Designing a minibinder against a Pseudonocardia BON domain protein

The target is a BON domain-containing protein from Pseudonocardia sp.

Target sequence: MSERYDPDAGRDPRREALDIETAVGVALGRNTRLHGHRITATAGPEGLLTLTGTVATQALRKEVELTCWTLPGVWTLHDELVVGRSTPHVPVRGAAS

Starting binder: DDDDDHISLKEIIELLIRMIARKFKDNPDLMKAFKKALEKALEAAEEGGEVSAKDLIAALEKVNQKFEPDSGDDRVSRVFKKAIDILADYDD

Co-folded model of the target and the binder:
Amino acid sequence: MSERYDPDAGRDPRREALDIETAVGVALGRNTRLHGHRITATAGPEGLLTLTGTVATQALRKEVELTCWTLPGVWTLHDELVVGRSTPHVPVRGAAS
Amino acid sequence: DDDDDHISLKEIIELLIRMIARKFKDNPDLMKAFKKALEKALEAAEEGGEVSAKDLIAALEKVNQKFEPDSGDDRVSRVFKKAIDILADYDD
């Protein structure tokens, strides 16, 4: 049994998530149209990638989504990006608790 | 050139072709059908023809209906729906 036949061998969900997040960072960092934008990608289970942050335009939002979808290991995209640099709608809150 | 701050439909098609090739490796007939539809649209765009995202959506939906993958392949369905959503947002 010195050879591995386990189909899960080398599969570490934490390592895979880190690899995906790294690939996202590299791919987005190469895109000069995204320079100056703060985009966070968080890899989850089963190929889930959650995007948070702000982009200036809907066209840039679409470009980020497409770039992430081309990456190996991304199967579900949870796009929580906000379009716009200054959001005029801030909910009025009475109290935090 | 930095004057081009919008992703073009041609660039979207190229990204979708790469996505299909990577995501549908285990579904070669479906992969080939989707790639063929996208590559046809890419050739039209390169030759100065008019290519619309709505026409691409219709072509991809026809491929999906023809190959109606089994209901157990949820990942393929999610990739397809995302490709459609991206194309639908492009026209708007």
């Amino acid at each position: 049994m010195s050879e591995r036949y386990d189909p899960d061998a080398g599969r570490d969900p934490r390592r895979e998530a880190l690899d995906i997040e790294t690939a996202v960072g590299v791919a987005l960092g190469r895109n000069t149209r995204l320079h100056g934008h703060r985009i966070t990608a968080t890899a989850g289970p089963e190929g889930l990638l959650t995007l948070t942050g702000t982009v200036a335009t809907q066209a840039l939002r679409k470009e980020v989504e497409l770039t992430c979808w081309t990456l190996p290991g991304v199967w579900t995209l949870h796009d929580e990006l906000v379009v716009g640099r200054s959001t005029p709608h801030v909910p009025v809150r009475g109290a935090a608790s | 050139d930095d004057d081009d701050d919008h992703i073009s439909l041609k660039e979207i098609i190229e990204l979708l072709i790469r996505m299909i090739a990577r995501k549908f490796k285990d579904n070669p007939d479906l992969m080939k059908a989707f790639k063929k539809a996208l590559e046809k649209a890419l050739e039209a765009a390169e030759e100065g023809g008019e290519v619309s995202a709505k026409d691409l959506i219709a072509a991809l939906e026809k491929v999906n209906q023809k190959f109606e993958p089994d209901s157990g392949d949820d990942r393929v369905s999610r990739v397809f729906k995302k490709a459609i959503d991206i194309l639908a947002d492009y026209d708007d």

The structures and binding effects here are all model predictions, and experiments might show something different.

Is the binder's p.Ile12Arg variant affinity-enhancing, affinity-reducing or neutral? It is predicted to be neutral. The starting design has no reliable placement on the target, and exchanging a hydrophobic side chain for a positive one in helix 1 does not supply one. The start remains the running best.

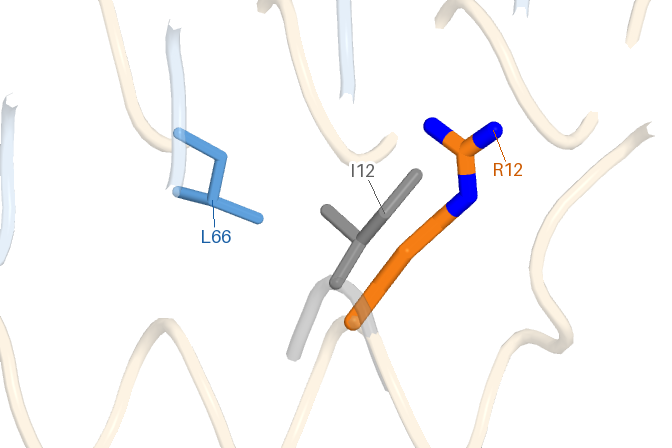
Here p.Ile12Arg appears with target Leu66, with the old side chain gray, the new one orange and target residues blue. In every panel, a dashed line is a polar contact in that particular model; the text follows the consensus of the predictions, so the two can differ.

Which binds more tightly, p.Met19Phe or the running best? The running best does, by prediction. A rigid aromatic ring replaces flexible methionine in helix 1, but neither design docks convincingly, so contacts cannot explain the loss.

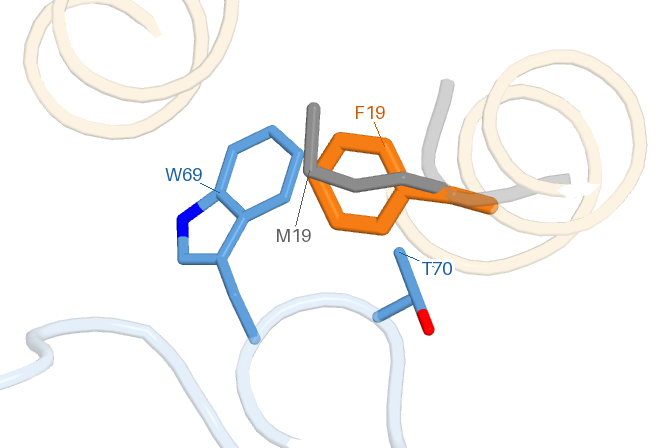
Binder p.Met19Phe is shown with target Trp69 and Thr70.

Could p.Asp5Arg + p.Leu16Trp + p.Arg78Tyr boost binding? No, the prediction is for weaker binding. The design reverses a charge in the N-terminal loop and adds aromatic bulk to helices 1 and 4. Its placement stays uncertain, and no single substitution can be blamed.

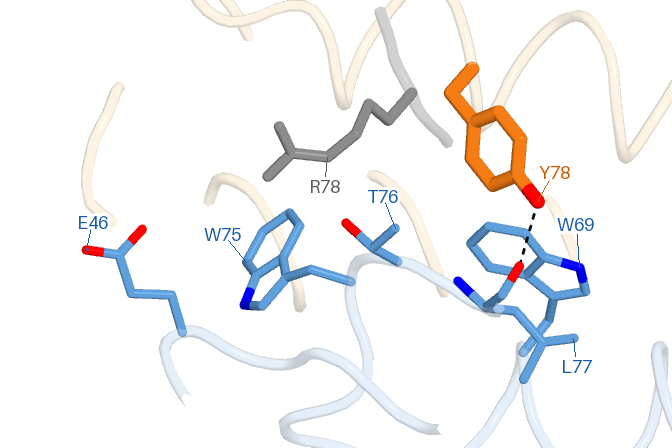
Binder p.Arg78Tyr is shown with target Glu46, Trp69, Trp75, Thr76 and Leu77.

How should we classify p.Glu11Asn + p.Ile12Leu? As neutral for computed affinity. Removing a charge and moving a side-chain branch in helix 1 leaves the binder without a definite position, and we keep the start.

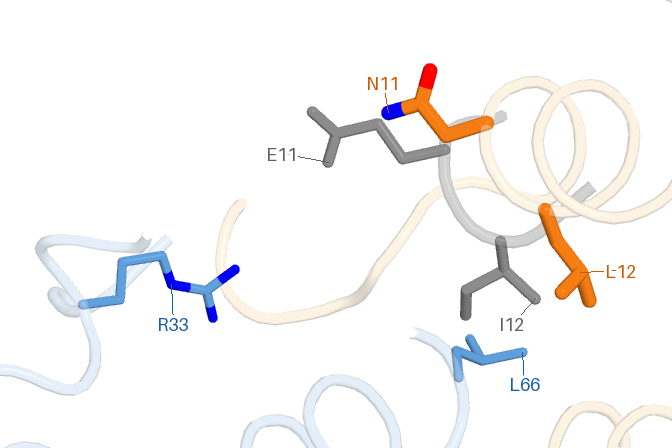
Binder p.Glu11Asn and p.Ile12Leu appear with target Arg33 and Leu66.

Does p.Arg22Lys + p.Arg78Leu + p.Ile86Gln bind more tightly than the running best? It is expected to bind less tightly. Helix 1 keeps its positive charge, while helix 4 loses one and has a hydrophobic position turned polar. There are no dependable contacts to tell us which matters.

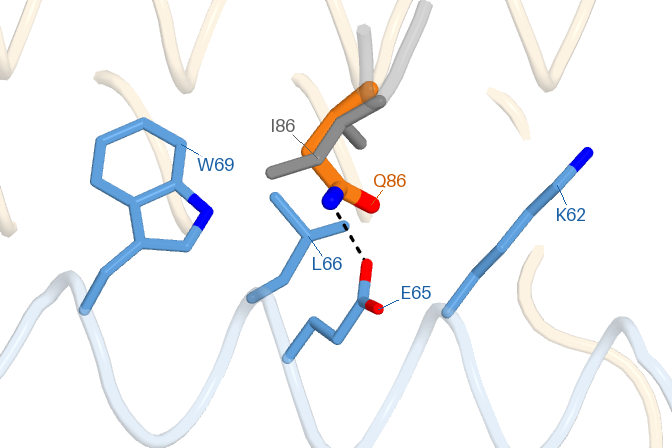
Binder p.Ile86Gln is drawn with target Lys62, Glu65, Leu66 and Trp69.

Might p.Lys23Ile + p.Arg75Val + p.Val79Asn improve binding? No, modelled binding falls. Helices 1 and 4 each lose a positive charge, and helix 4 gains a polar amide. The docking remains too uncertain to reveal a cause.

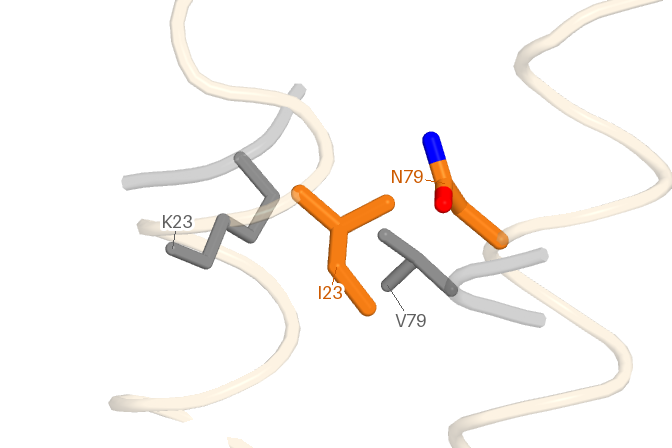
For p.Lys23Ile and p.Val79Asn, the old binder is laid onto the new pose, with no target residue near enough to draw.

Is p.Arg75Pro + p.Asp89Glu enhancing, reducing or neutral? It reduces predicted affinity. Both substitutions lie in helix 4, where proline, which lacks a backbone amide hydrogen, could disturb the helix. Without a settled complex, that is only a guess.

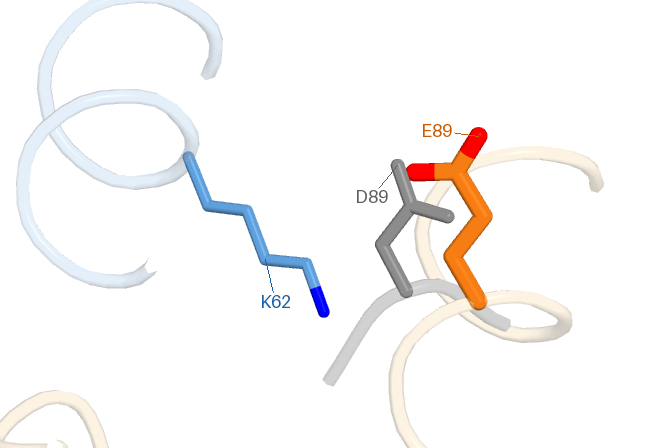
Binder p.Asp89Glu appears with target Lys62.

Between p.Leu15Thr and the running best, which holds the target more tightly? Neither, as they look equivalent in prediction. We do now get a readable contact, with Thr15 in binder helix 1 resting against target Leu66. Threonine's methyl group can suit a leucine neighbor, but the design gains nothing and is not kept.

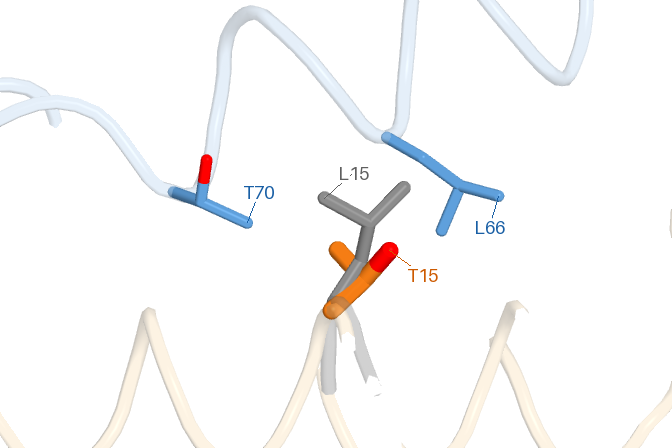
Binder p.Leu15Thr is shown with target Leu66 and Thr70.

Could p.Asp5Gln + p.Leu15Ala + p.Lys23Gln strengthen binding? No, it is predicted to weaken it. The loop and helix 1 each lose a charge, and position 15 shrinks to a methyl group. No trustworthy interface forms to explain the drop.

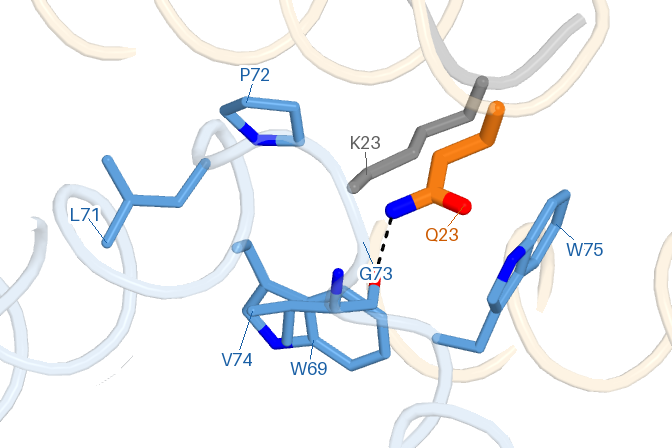
Binder p.Lys23Gln is drawn with target Trp69, Leu71, Pro72, Gly73, Val74 and Trp75.

In which class does p.Leu15Lys + p.Met19Tyr + p.Asp89Asn belong? Affinity-reducing, according to the model. Two hydrophobic positions in helix 1 acquire polar groups, and helix 4 loses an acid. With the binder's position unresolved, the reason stays open.

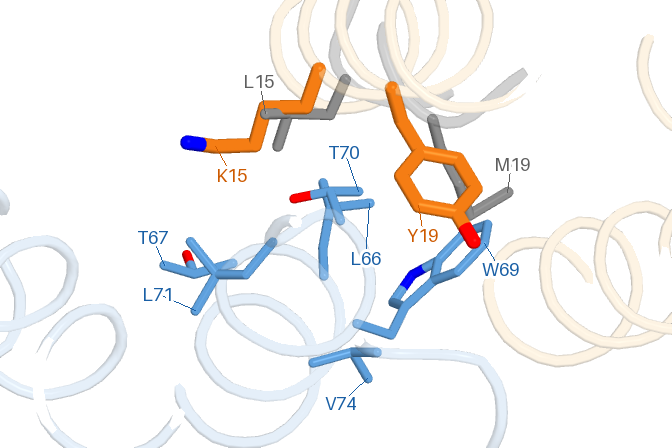
Binder p.Leu15Lys and p.Met19Tyr appear with target Leu66, Thr67, Trp69, Thr70, Leu71 and Val74.

Which is the tighter binder, p.Asp5Glu + p.Ile7Leu + p.Arg75Trp or the running best? The prediction favors the running best. The loop substitutions are conservative, while helix 4 trades a charge for a large ring. Again there are no reliable contacts to interpret.

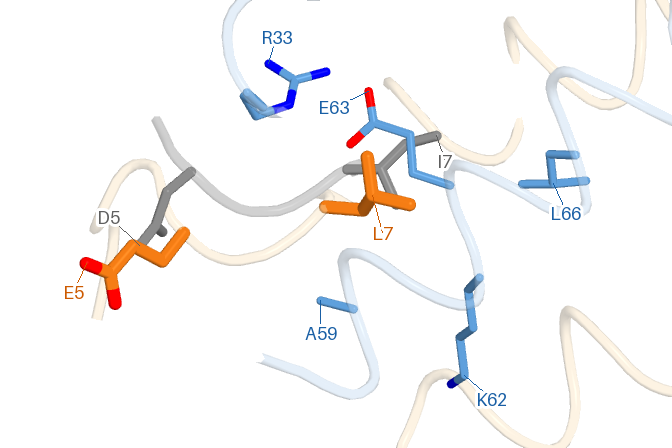
Binder p.Asp5Glu and p.Ile7Leu appear with target Arg33, Ala59, Lys62, Glu63 and Leu66.

Can p.Leu15Phe + p.Arg78Ile + p.Val79Tyr raise affinity? No, computed affinity declines. More hydrophobic surface on helices 1 and 4 does not anchor the binder, and the three effects cannot be separated.

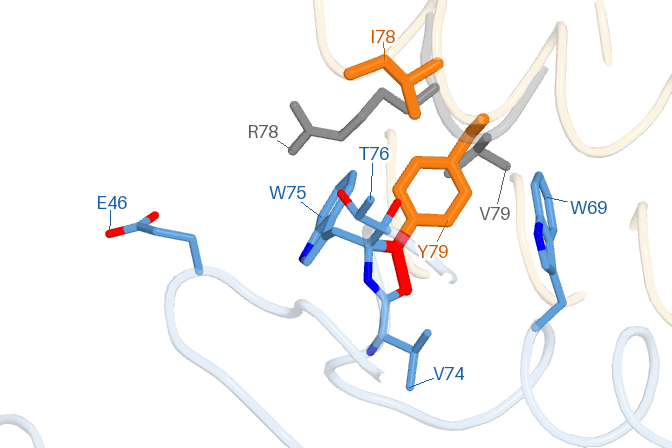
Binder p.Arg78Ile and p.Val79Tyr are shown with target Glu46, Trp69, Val74, Trp75 and Thr76.

Does p.Ile7Val + p.Glu11Arg + p.Asp89Glu enhance affinity, reduce it or leave it level? It leaves predicted affinity level, although contacts now emerge. The binder's loop residue Val7 meets target Ala59, and its Glu89 in helix 4 lies against target Lys62, with a hydrogen bond involving the backbone. In helix 1, binder Arg11 forms a salt bridge with target Glu63 but also approaches the target's positive Arg33, so repulsion may offset attraction. The start is still our running best.

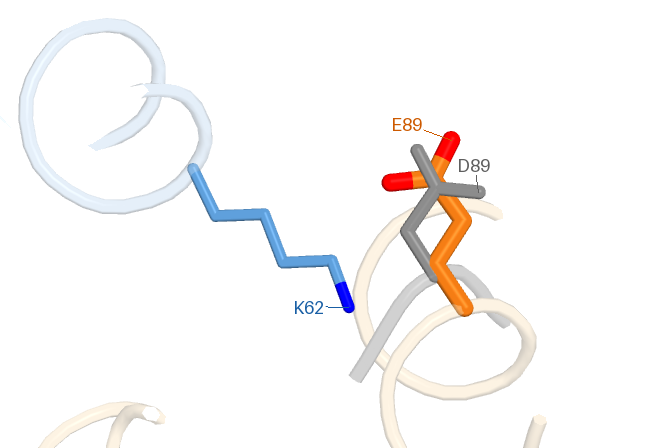
Binder p.Asp89Glu is drawn beside target Lys62.

Set p.Arg22Val against the running best: which binds more tightly? The variant is predicted to, and it becomes the running best. Where the arginine had no definable partner, Val22 in binder helix 1 nestles against Pro72 in a target loop. A compact hydrophobic side chain plausibly suits proline's nonpolar ring better than a long charged one. Because this substitution comes alone, we can credit it with the gain.

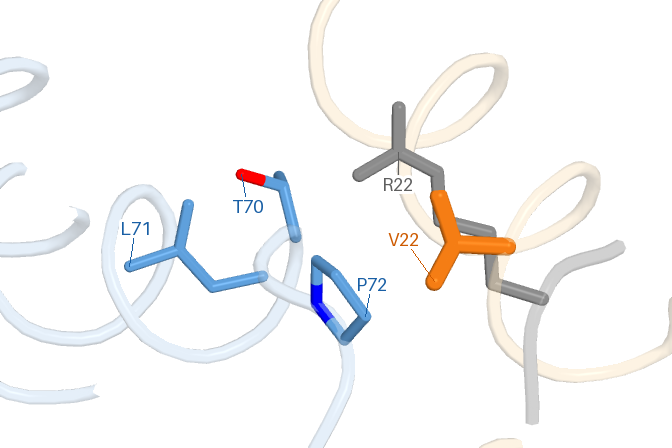
Binder p.Arg22Val appears with target Thr70, Leu71 and Pro72.

Could p.Glu11Ile + p.Ile12Tyr + p.Arg78Glu boost binding? No, it is expected to reduce it, and we set it aside. Binder Tyr12 packs against target Leu66, which isoleucine only grazed, and the binder's Asp5 and Ile7 gain contacts with target Thr57 and Ala59, respectively.

Against that, binder Glu11 had a salt bridge with target Arg33, whereas Ile11 merely brushes target Arg33 and Glu63. Binder Arg78 donated a hydrogen bond to the backbone of target Trp75, while Glu78, a poor donor, finds no lasting partner. The salt bridge from binder Lys82 to target Glu65 also disappears. These polar losses may together outweigh the added contacts.

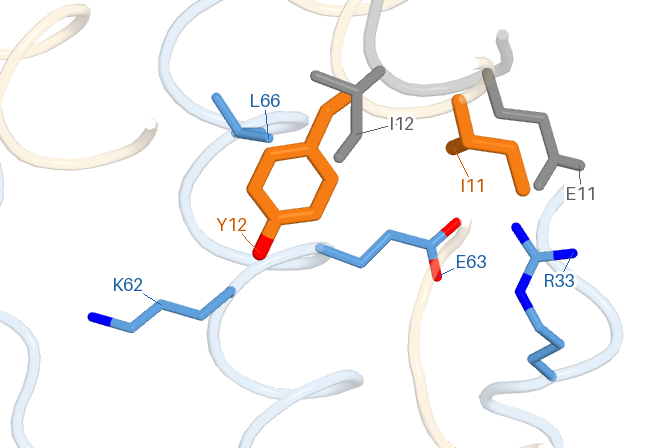
Binder p.Glu11Ile and p.Ile12Tyr are shown with target Arg33, Lys62, Glu63 and Leu66.

Is p.Ile7Leu + p.Leu15Phe + p.Arg18Ile enhancing, reducing or neutral? It enhances modelled affinity, and all three substitutions carry forward. Binder position 7 keeps its contact with target Glu63 and adds Lys62. In helix 1, Phe15 covers target Glu63 and Leu66, where leucine covered Leu66 and Thr70. Binder Ile18 touches target Thr70 as arginine did, but without a charge, while binder Leu16 loses its contact with target Leu66.

Nonpolar side chains probably fit this target helix well, since even its charged residues offer hydrocarbon stems. Yet Leu7 and Phe15 each appeared in a design that fared worse, so their value may depend on the surrounding sequence.

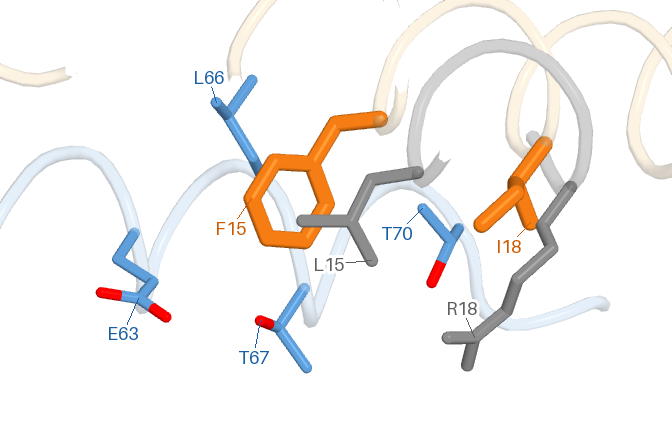
Binder p.Leu15Phe and p.Arg18Ile appear with target Glu63, Leu66, Thr67 and Thr70.

Which grips the target more tightly, p.Val63Ile + p.Ile86Phe or the running best? The variant does in prediction, so it takes over. In binder helix 4, Ile86 reached only target Leu66, whereas Phe86 spreads across Lys62, Glu65, Leu66 and Trp69. Its broad ring seems well matched to this face of the target helix. Binder position 63, in helix 3, has no persistent target contact before or after. That makes Phe86 the likelier cause, though it is not tested alone.

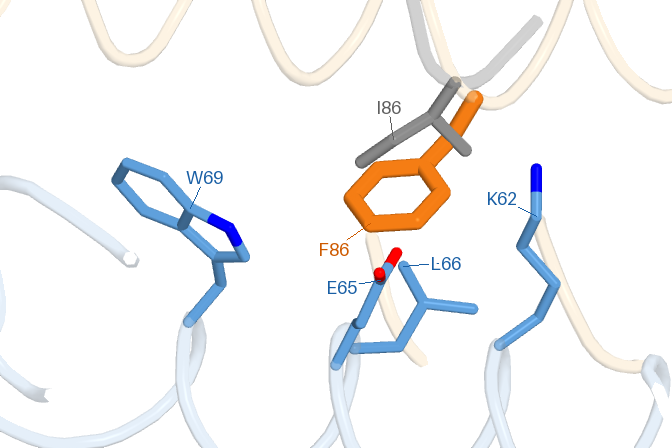
Binder p.Ile86Phe is shown with target Lys62, Glu65, Leu66 and Trp69.

Might p.Met19Ile + p.Val76Leu + p.Lys82Val boost binding? Yes, computed binding improves, and this design is the new running best. In binder helix 1, Ile19 keeps methionine's contact with target Trp69 and adds Thr70. In helix 4, the longer Leu76 settles against target Trp75, which valine hardly reached, and Val82 replaces lysine against target Trp69. Tryptophan's wide rings are natural partners for aliphatic side chains, which may explain the shared gain.

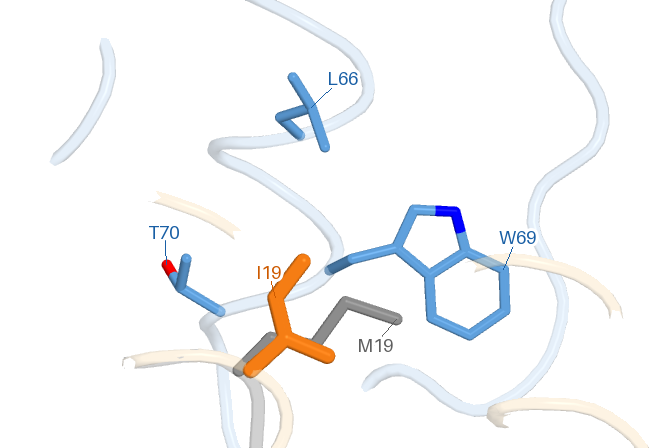
Binder p.Met19Ile is drawn with target Leu66, Trp69 and Thr70.

How would you classify p.Asp1Ser + p.Gly49Glu + p.Asp89Glu? It is predicted to be affinity-enhancing, and we keep it. Binder loop positions 1 and 49 make no stable target contact in either version. Binder Glu89 preserves the salt bridge that aspartate made with target Lys62, and binder Asp5 newly leans on target Gln58. These modest differences do not clearly explain the gain, and Glu89 has also appeared in weaker and neutral designs.

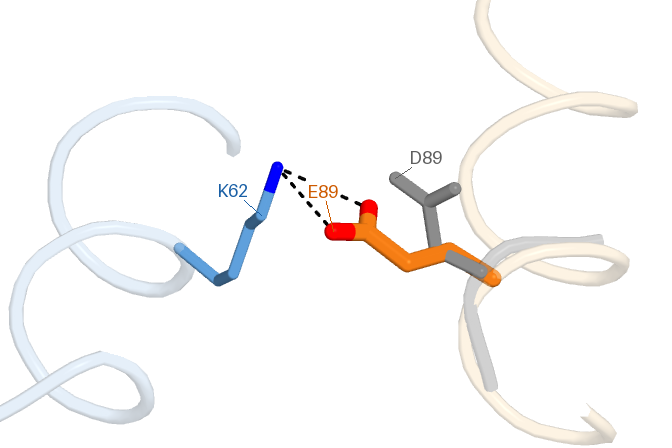
Binder p.Asp89Glu is shown with target Lys62.

That design is the best overall, with a confidently modelled interface and far better predicted binding than the start.

Final binder: SDDDDHLSLKEIIEFLIIIIAVKFKDNPDLMKAFKKALEKALEAAEEGEEVSAKDLIAALEKINQKFEPDSGDDRLSRVFKVAIDFLAEYDD

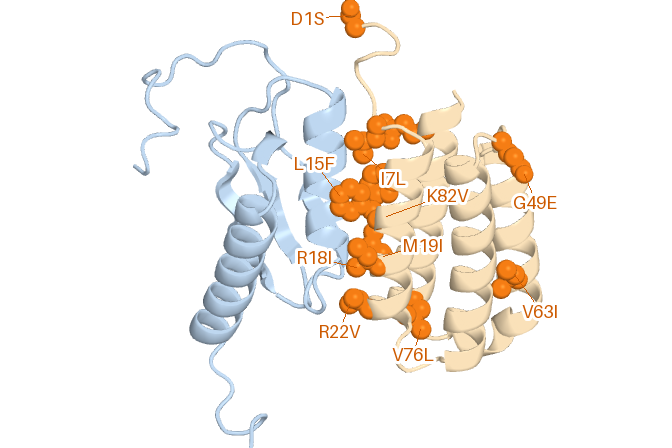
The final complex shows the target in pale blue, the binder in pale orange and side chains that differ from the start as orange spheres.

So what does this target want from a binder? The predictions favor hydrophobic coverage of the target helix that carries Leu66 and Trp69. Binder Phe15 and Phe86 both lay rings against target Leu66, while aliphatic Leu7 covers target Ala59, Lys62 and Glu63. Branched Ile18, Ile19 and Val82 on the binder cover target Thr70 and Trp69. Beyond that helix, a small nonpolar residue at binder position 22 suits target Pro72, and binder Leu76 and Val79 meet target Trp75.

Around this patch, the predictions favor polar partners, particularly for the target's backbone. Binder Lys23 hydrogen-bonds to the backbone of target Trp69, Leu71 and Val74. Binder Arg75 does the same with target Glu46, and binder Arg78 bonds to the backbone of target Trp75 and to Thr76. At the other end, binder Asp5 bonds to the backbone of target Gln58 and Ala59, and an acid at binder position 89 pairs with target Lys62.

The predictions argue against a long charged side chain facing target Pro72, and against replacing the binder's hydrogen-bond donors Lys23, Arg75 and Arg78. Every design that replaces one of those donors fares worse, although always alongside other substitutions and mostly without a reliable interface. What they favor is a snug hydrophobic center with its polar rim kept intact.